Computational notebook: a 66-residue minibinder against a beta-xylosidase C-terminal domain

The target was the beta-xylosidase C-terminal Concanavalin A-like domain-containing protein from leotiomyceta; the sequence used may be one domain of it.

Target sequence: MSQFKFANSNEKVPGDGTPPAEFAIKAPPSTDIWSKPPSSIRFTAPILYQSVPLESFKRARAAFNAQWQKKYDQGGLIIVLNATDGSQKWVKTGIELTHGRPHLSVVTKDRWADWGLLPVPSGGAAATLELVREQDNSLWIYLKSPIREVTWVFEEQNVQDCWVGVYAARPSSEGGELFVNFGHLVIDLA

Starting binder sequence: DLTPSEASFAINIALNNAVLFGKKDEVALYEDILKNYPTAEEKREKIKSLSPEDREKVLKIARDVL

In silico complex, binder last:
């Protein structure tokens, strides 16, 4: 298993590069992962990831929960495609607090962010999500059942580095730091 | 039966659900468990000692989420 690294954080990687079965990620206020060019491009939230070849990705899965308190508090799984020209495309999926309650969230960013939302079915603070490279070469996102297909991720060319991992963000400027608990993290590669 | 890791994680979820739903007596229960039973194995054993009703709430979280 490759060592984990942090983007957008100076925190020590949990377990000295190999996260324990349970760990938390601390998100400072005013952090986000979003892209609505030209007006709003934010890539400031902590990401704990492994660098992998894109072609090796098979599956990523994690359970997570937090005390969601501020609007847009969020955490979950992310895949980031770092192109040879320095540009980035990504998919994040997790829980995001919006419209007064936790939602399952999928944001895809090819050029602009595209946001899909579904209230957490239990109404609760936790989910287990799974990203899967399926036989049709699409990225499928599951909460027990499929919630989204993203057709372009594994068709991308000139990807120098692929990050697969977890993220946490607190876009609000108020309320201190958000702690998102993660467990049962699995990253399967070919 | 829950593994120690599943037990520990289910208690954290139970707490955060209780906070979200405003269930103060459940918040107190789960905070007490987290404080007084700091290891995953201690949490697993504590869950076994809960009332049948409280134990089932934690087990259901584990089945539904984990």
């Amino acid at each position: 298993m490759s060592q984990f690294k942090f983007a957008n954080s100076n925190e020590k990687v949990p377990g000295d590069g190999t996260p324990p079965a349970e760990f938390a990620i601390k998100a400072p206020p005013s952090t986000d992962i979003w892209s609505k060019p030209p007006s709003s491009i934010r890539f400031t939230a902590p990401i704990l990831y492994q660098s992998v070849p894109l072609e090796s990705f098979k599956r990523a899965r994690a359970a997570f929960n937090a005390q969601w308190q501020k609007k847009y508090d969020q955490g979950g799984l992310i895949i980031v495609l770092n192109a040879t020209d320095g540009s980035q495309k990504w998919v994040k999926t997790g829980i995001e607090l919006t419209h007064g309650r936790p939602h399952l969230s999928v944001v895809t960013k090819d050029r602009w962010a595209d946001w899909g939302l579904l209230p957490v079915p239990s109404g609760g603070a936790a989910a287990t999500l799974e990203l899967v490279r399926e036989q049709d070469n699409s990225l499928w996102i599951y909460l027990k059942s499929p919630i989204r297909e993203v057709t372009w991720v594994f068709e991308e060319q000139n990807v120098q580095d692929c990050w697969v991992g977890v993220y946490a963000a607190r876009p609000s400027s108020e309320g201190g730091e958000l702690f998102v608990n993660f467990g049962h993290l699995v990253i399967d590669l070919a | 039966d829950l593994t120690p890791s599943e037990a520990s994680f289910a208690i954290n979820i139970a707490l955060n659900n209780a906070v979200l739903f405003g269930k103060k007596d459940e918040v107190a229960l789960y905070e007490d468990i987290l404080k007084n039973y700091p290891t995953a194995e201690e949490k697993r054993e504590k869950i076994k000692s809960l009332s049948p009703e409280d134990r089932e709430k934690v087990l259901k979280i584990a089945r539904d989420v984990l």

The structures and the effects of every substitution were worked out by computation, and none of them was measured in an experiment.

Variant 1 carried p.Asn17Ile, on the binder's first helix. In the starting design, the Asn17 side chain made a hydrogen bond to the backbone of the target's Ala125. Introduced into this binder, p.Asn17Ile was predicted to be a large setback for binding, and the starting design remained the running best. With isoleucine at position 17, the model no longer settled on a reliable placement of the binder, so no new contacts could be read. A likely reason is that isoleucine's side chain is purely hydrocarbon and cannot replace the hydrogen bond that asparagine gave to the target's backbone.

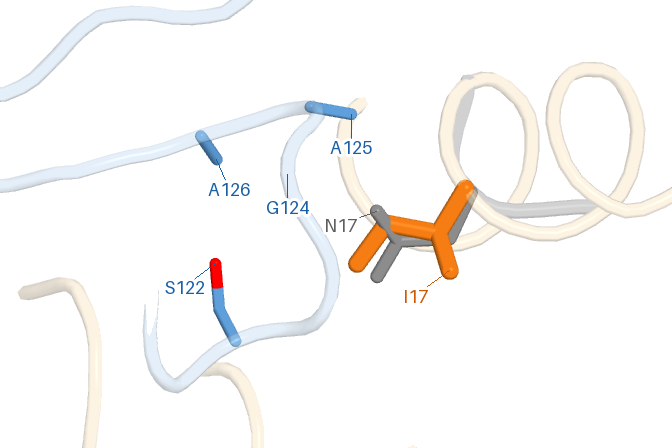
Close-up of p.Asn17Ile, with the old side chain in gray, the new one in orange and the target's Ser122, Gly124, Ala125 and Ala126 in blue. In every panel, a dashed line is a polar contact in that particular model; only those that persist from model to model count as bonds in the text.

Variant 2 carried p.Phe9Tyr, also on helix 1. Phe9 was packed among the target's Glu22, Ala63, Phe64, Asn181, Phe182 and Gly183, and its backbone made a hydrogen bond to Glu22. The p.Phe9Tyr change was predicted to hurt binding badly, and the running best was unchanged. Again the model gave no dependable placement, so the fate of the individual contacts is unknown. Tyrosine keeps the aromatic ring but adds a polar hydroxyl. The probable problem is that this extra group was poorly accommodated where the plain ring had been closely surrounded.

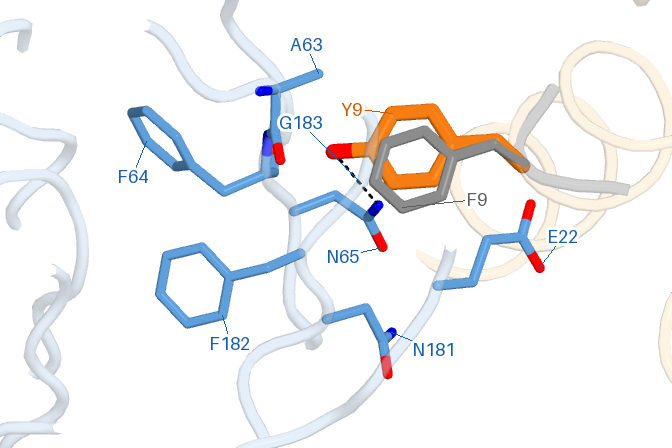
Close-up of p.Phe9Tyr, with the target's Glu22, Ala63, Phe64, Asn65, Asn181, Phe182 and Gly183.

Variant 3 carried p.Asp64Glu, on the binder's fourth helix. Asp64 sat at the margin of the interface, with only a slight contact to the target's Lys144. Binder with p.Asp64Glu — predicted to be a comparable hit to the running best, which therefore stayed as it was. Glu64 had the same slight contact with Lys144. The substitution preserves the negative charge and lengthens the side chain by one carbon, so little was altered at a place where little was being touched.

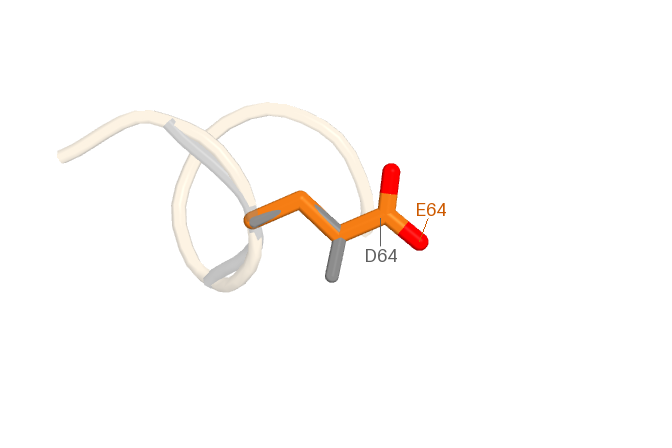
Close-up of p.Asp64Glu, where no target residue is close enough to be drawn.

Variant 4 carried p.Asn12Ser, on helix 1. Asn12 lay near the target's Glu22, Asn65 and Asn181 but made only marginal contact with them. Introduced into this binder, p.Asn12Ser was predicted to be a plain improvement for binding. It was carried forward, and the design with Ser12 became the running best. In the new model, the Ser12 side chain made a hydrogen bond to the target's Asn65. Serine is smaller than asparagine but still polar, and the gain probably reflects this defined polar contact replacing a loose one.

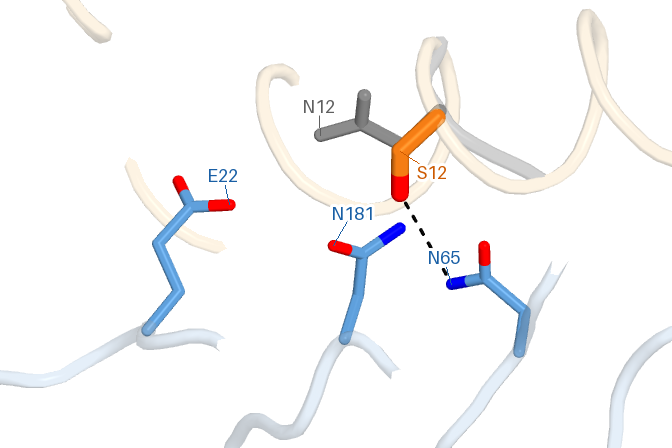
Close-up of p.Asn12Ser, with the target's Glu22, Asn65 and Asn181.

Variant 5 carried p.Leu20His, on helix 1. Leu20 was packed against the target's Pro102, Gly124 and Ala125. The p.Leu20His change was predicted to hurt binding severely, and the running best kept Leu20. His20 still packed against Pro102, and its side chain made a new hydrogen bond to the backbone of the target's Gly123, but the packing on Gly124 and Ala125 was gone. Nearby, the binder's Phe21 picked up packing on Gly124, while Asn16 lost its packing on the target's Gln67. The likely explanation is that one polar contact did not repay the loss of greasy leucine packing.

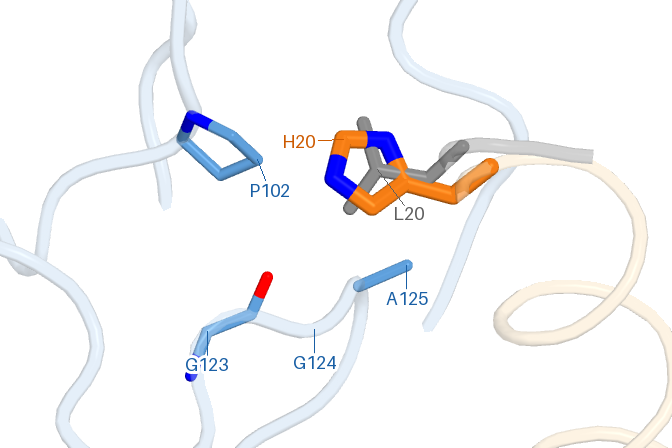
Close-up of p.Leu20His, with the target's Pro102, Gly123, Gly124 and Ala125.

Variant 6 carried p.Phe21Arg, at the next position on helix 1. Phe21 was packed against the target's Gly123. Binder with p.Phe21Arg — predicted to be a comparable hit to the running best, which was retained. The Arg21 side chain gave up the packing on Gly123 and instead made a hydrogen bond to the backbone of the target's Ser122. An aromatic contact had been exchanged for a polar one, and the two may have been worth about the same here.

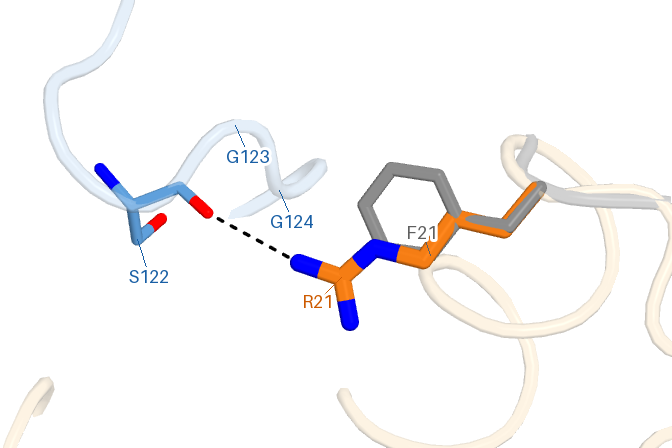
Close-up of p.Phe21Arg, with the target's Ser122, Gly123 and Gly124.

Variant 7 carried p.Leu20Thr, a return to position 20. As before, the Leu20 of the running best was packed against the target's Pro102, Gly124 and Ala125. Introduced into this binder, p.Leu20Thr was predicted to be a large setback for binding, and Leu20 was kept. Thr20 packed only on Ala125. Several neighbours gained contacts: the Asn16 side chain made a hydrogen bond to the target's Gln67, and Asn17 and Phe21 both packed on Gly124. These gains evidently did not make up the difference. Threonine is shorter than leucine and partly polar, so it probably filled the hydrophobic contact too poorly.

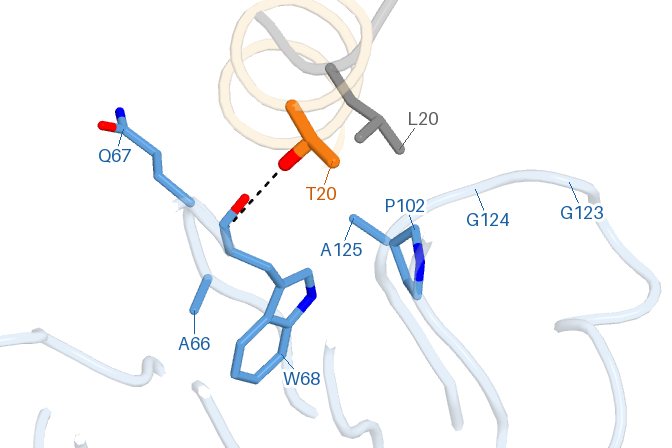
Close-up of p.Leu20Thr, with the target's Ala66, Gln67, Trp68, Pro102, Gly123, Gly124 and Ala125.

Variant 8 carried p.Arg63Asn, on helix 4. In the running best, Arg63 came only marginally close to the target's Lys144. The p.Arg63Asn change was predicted to be neutral for binding, and the running best stayed in place. The backbone of Asn63 made a hydrogen bond to Lys144. Because that contact came from the backbone, it says little about the new side chain. Losing arginine's positive charge beside a positively charged lysine also brought no visible benefit, perhaps because the side chain was hardly engaged.

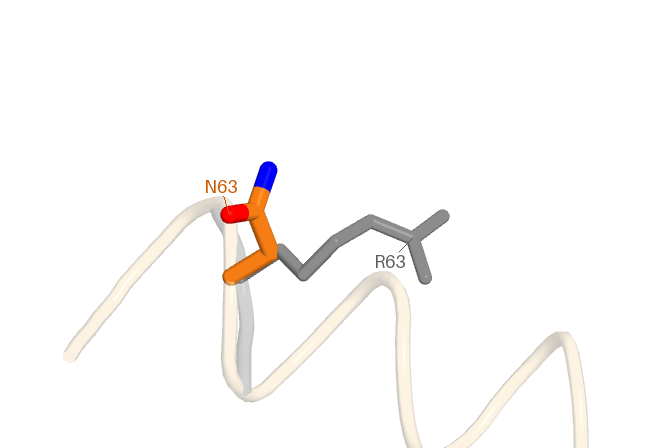
Close-up of p.Arg63Asn, where no target residue is close enough to be drawn.

Variant 9 carried p.Leu66Tyr, at the binder's C-terminal residue, in a loop. Leu66 was packed against the target's His184. Binder with p.Leu66Tyr — predicted to be a weaker hit than the running best, by a plain margin, so Leu66 was kept. Tyr66 still packed against His184, but contacts around it disappeared: the hydrogen bond from the binder's Ser5 to His184, and the packing of the binder's Val65 on the target's Ala126 and Ala127. Tyrosine is bulkier than leucine, and its size may have disturbed these neighbours.

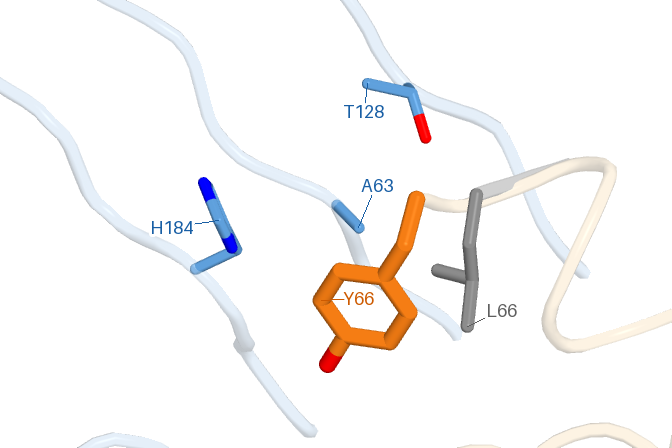
Close-up of p.Leu66Tyr, with the target's Ala63, Thr128 and His184.

Variant 10 carried p.Glu6Lys, near the start of helix 1. Glu6 had only a faint contact with the target's His184. Introduced into this binder, p.Glu6Lys was predicted to be a neutral change for binding, and it was not carried forward. Lys6 packed against His184, a fuller contact than glutamate had made, yet the prediction did not move. The contacts alone do not explain why the added packing counted for so little.

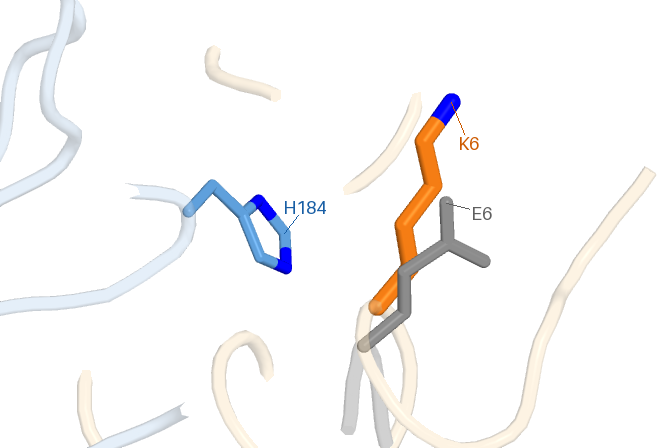
Close-up of p.Glu6Lys, with the target's His184.

Variant 11 carried p.Val19Lys, on helix 1. Val19 was packed against the target's Gln67. The p.Val19Lys change was predicted to help binding by a plain margin. It was carried forward, so the running best now held both Ser12 and Lys19. The Lys19 side chain kept the packing on Gln67 and added a hydrogen bond to it, while the neighbouring Asn16 side chain gained a hydrogen bond to the backbone of Gln67. A long side chain with a polar end probably suits polar Gln67 better than a short, wholly hydrophobic valine.

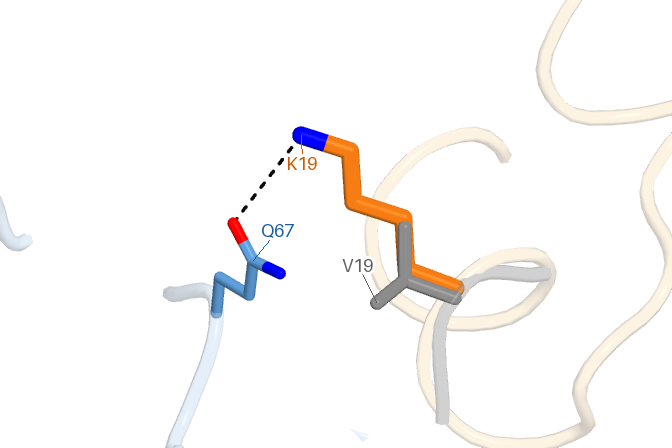
Close-up of p.Val19Lys, with the target's Gln67.

Variant 12 carried p.Leu20Tyr. Leu20 was still packed against the target's Pro102, Gly124 and Ala125. Binder with p.Leu20Tyr — predicted to be a far weaker hit than the running best, which kept its leucine. Tyr20 held on to Pro102 only. Phe21 gained packing on Gly124 and the backbone of Phe9 gained a hydrogen bond to Glu22, but the hydrogen bond from Ser12 to Asn65 was lost, as were Asn16's packing and hydrogen bond at Gln67. Tyrosine is larger than leucine and carries a polar hydroxyl, so it probably fitted poorly in the space leucine had occupied.

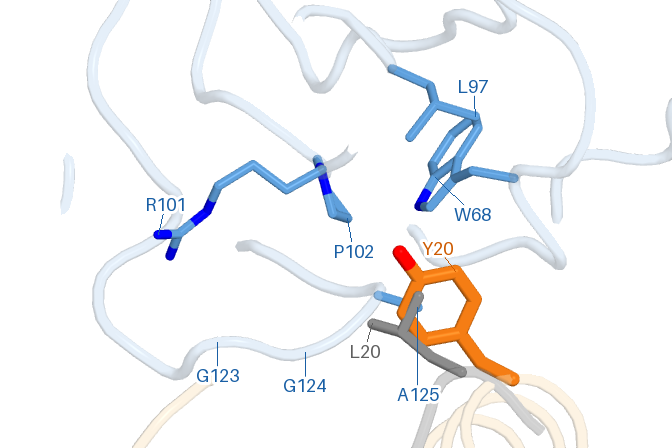
Close-up of p.Leu20Tyr, with the target's Trp68, Leu97, Arg101, Pro102, Gly123, Gly124 and Ala125.

Variant 13 carried p.Asn16Ser, on helix 1. The Asn16 side chain made hydrogen bonds to the target's Asn65 and to the backbone of Gln67, and it packed on Ala66 and Gln67. Introduced into this binder, p.Asn16Ser was predicted to be a neutral change for binding, and Asn16 was retained. Ser16 kept a hydrogen bond to Asn65, packed on that residue, and made another hydrogen bond to the backbone of Ala66. Elsewhere, the backbone of Phe9 bonded to Glu22 and Phe21 packed on Gly124. Serine is smaller but also polar, which may be why the exchange came out even.

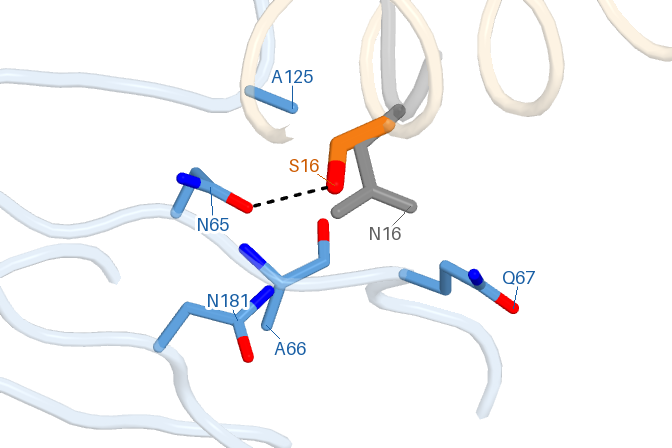
Close-up of p.Asn16Ser, with the target's Asn65, Ala66, Gln67, Ala125 and Asn181.

Variant 14 carried p.Lys19Arg. Lys19 both packed on the target's Gln67 and made a hydrogen bond to it. The p.Lys19Arg change was predicted to be neutral for binding, and Lys19 stayed in the running best. Arg19 kept the packing but not the hydrogen bond. Both side chains are long and positively charged, and that shared character may matter more here than the one hydrogen bond.

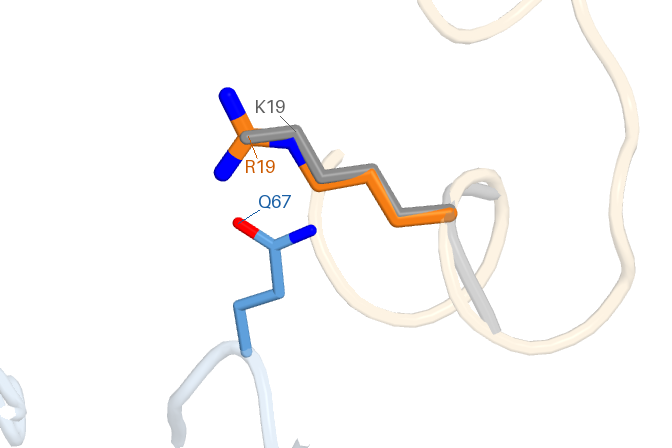
Close-up of p.Lys19Arg, with the target's Gln67.

Variant 15 carried p.Phe9Ile. Phe9 was packed among the target's Glu22, Ala63, Phe64, Asn181, Phe182 and Gly183. Binder with p.Phe9Ile — predicted to be a far weaker hit than the running best, which was left unchanged. The whole binder shifted in the model, and Ile9 held no lasting contact with the target. The hydrogen bond from Ser12 to Asn65 and the packing of Leu66 on His184 were lost as well. Isoleucine is hydrophobic but smaller and not aromatic, so it probably could not replace the broad contact of the phenylalanine ring.

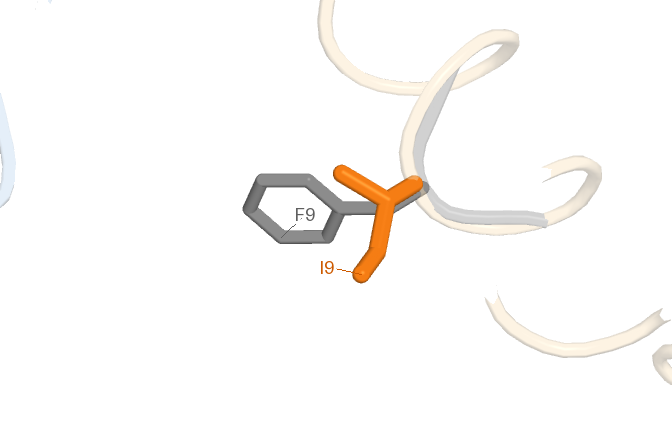
Close-up of p.Phe9Ile, with the old binder laid onto the new pose and no target residue close enough to be drawn.

The overall best design was the starting binder with p.Asn12Ser and p.Val19Lys, and it was predicted to bind far better than the start.

Final binder sequence: DLTPSEASFAISIALNNAKLFGKKDEVALYEDILKNYPTAEEKREKIKSLSPEDREKVLKIARDVL

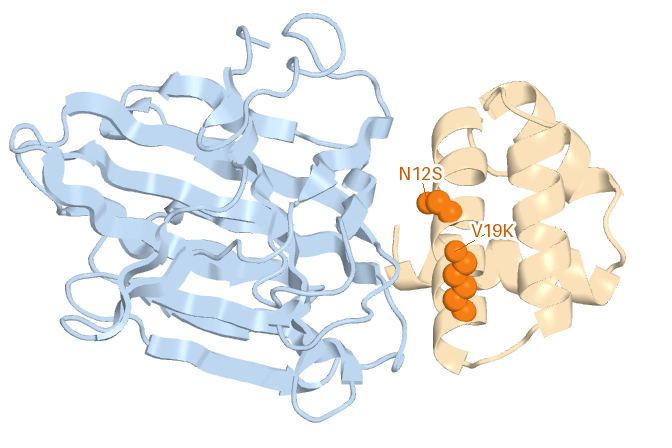
The whole final complex, with the target in pale blue, the binder in pale orange, and the side chains at positions 12 and 19 as orange spheres.

Taken together, the predictions favor a binder whose first helix carries most of the interface. Position 9 calls for phenylalanine, set among the target's Glu22, Ala63, Phe64, Asn181, Phe182 and Gly183; neither an added hydroxyl nor a smaller aliphatic chain was tolerated. Position 20 calls for leucine against Pro102, Gly124 and Ala125; histidine, threonine and tyrosine all fell far short, even when they gained contacts nearby. At position 17, a side chain able to hydrogen bond to the backbone of Ala125 seems advisable, though isoleucine was the only alternative tried.

Around these anchors, polar side chains suit the target's polar residues. A small serine at position 12 is favored beside Asn65, and a long, positively charged residue at position 19 is favored over valine beside Gln67, with lysine and arginine about equal. Position 16 accepts asparagine or serine, and position 21 accepts phenylalanine or arginine. At the C-terminal end, leucine at position 66 is preferred to tyrosine against His184. Ile13 and Val65 also pack on the target's alanines in the final model, but neither was varied, so their importance is untested. The substitutions tried at positions 6, 63 and 64 made little difference. The main things to avoid are replacing the hydrophobic anchors at 9 and 20, putting a purely hydrocarbon side chain at 17, and counting a new contact as a gain without asking what was lost for it.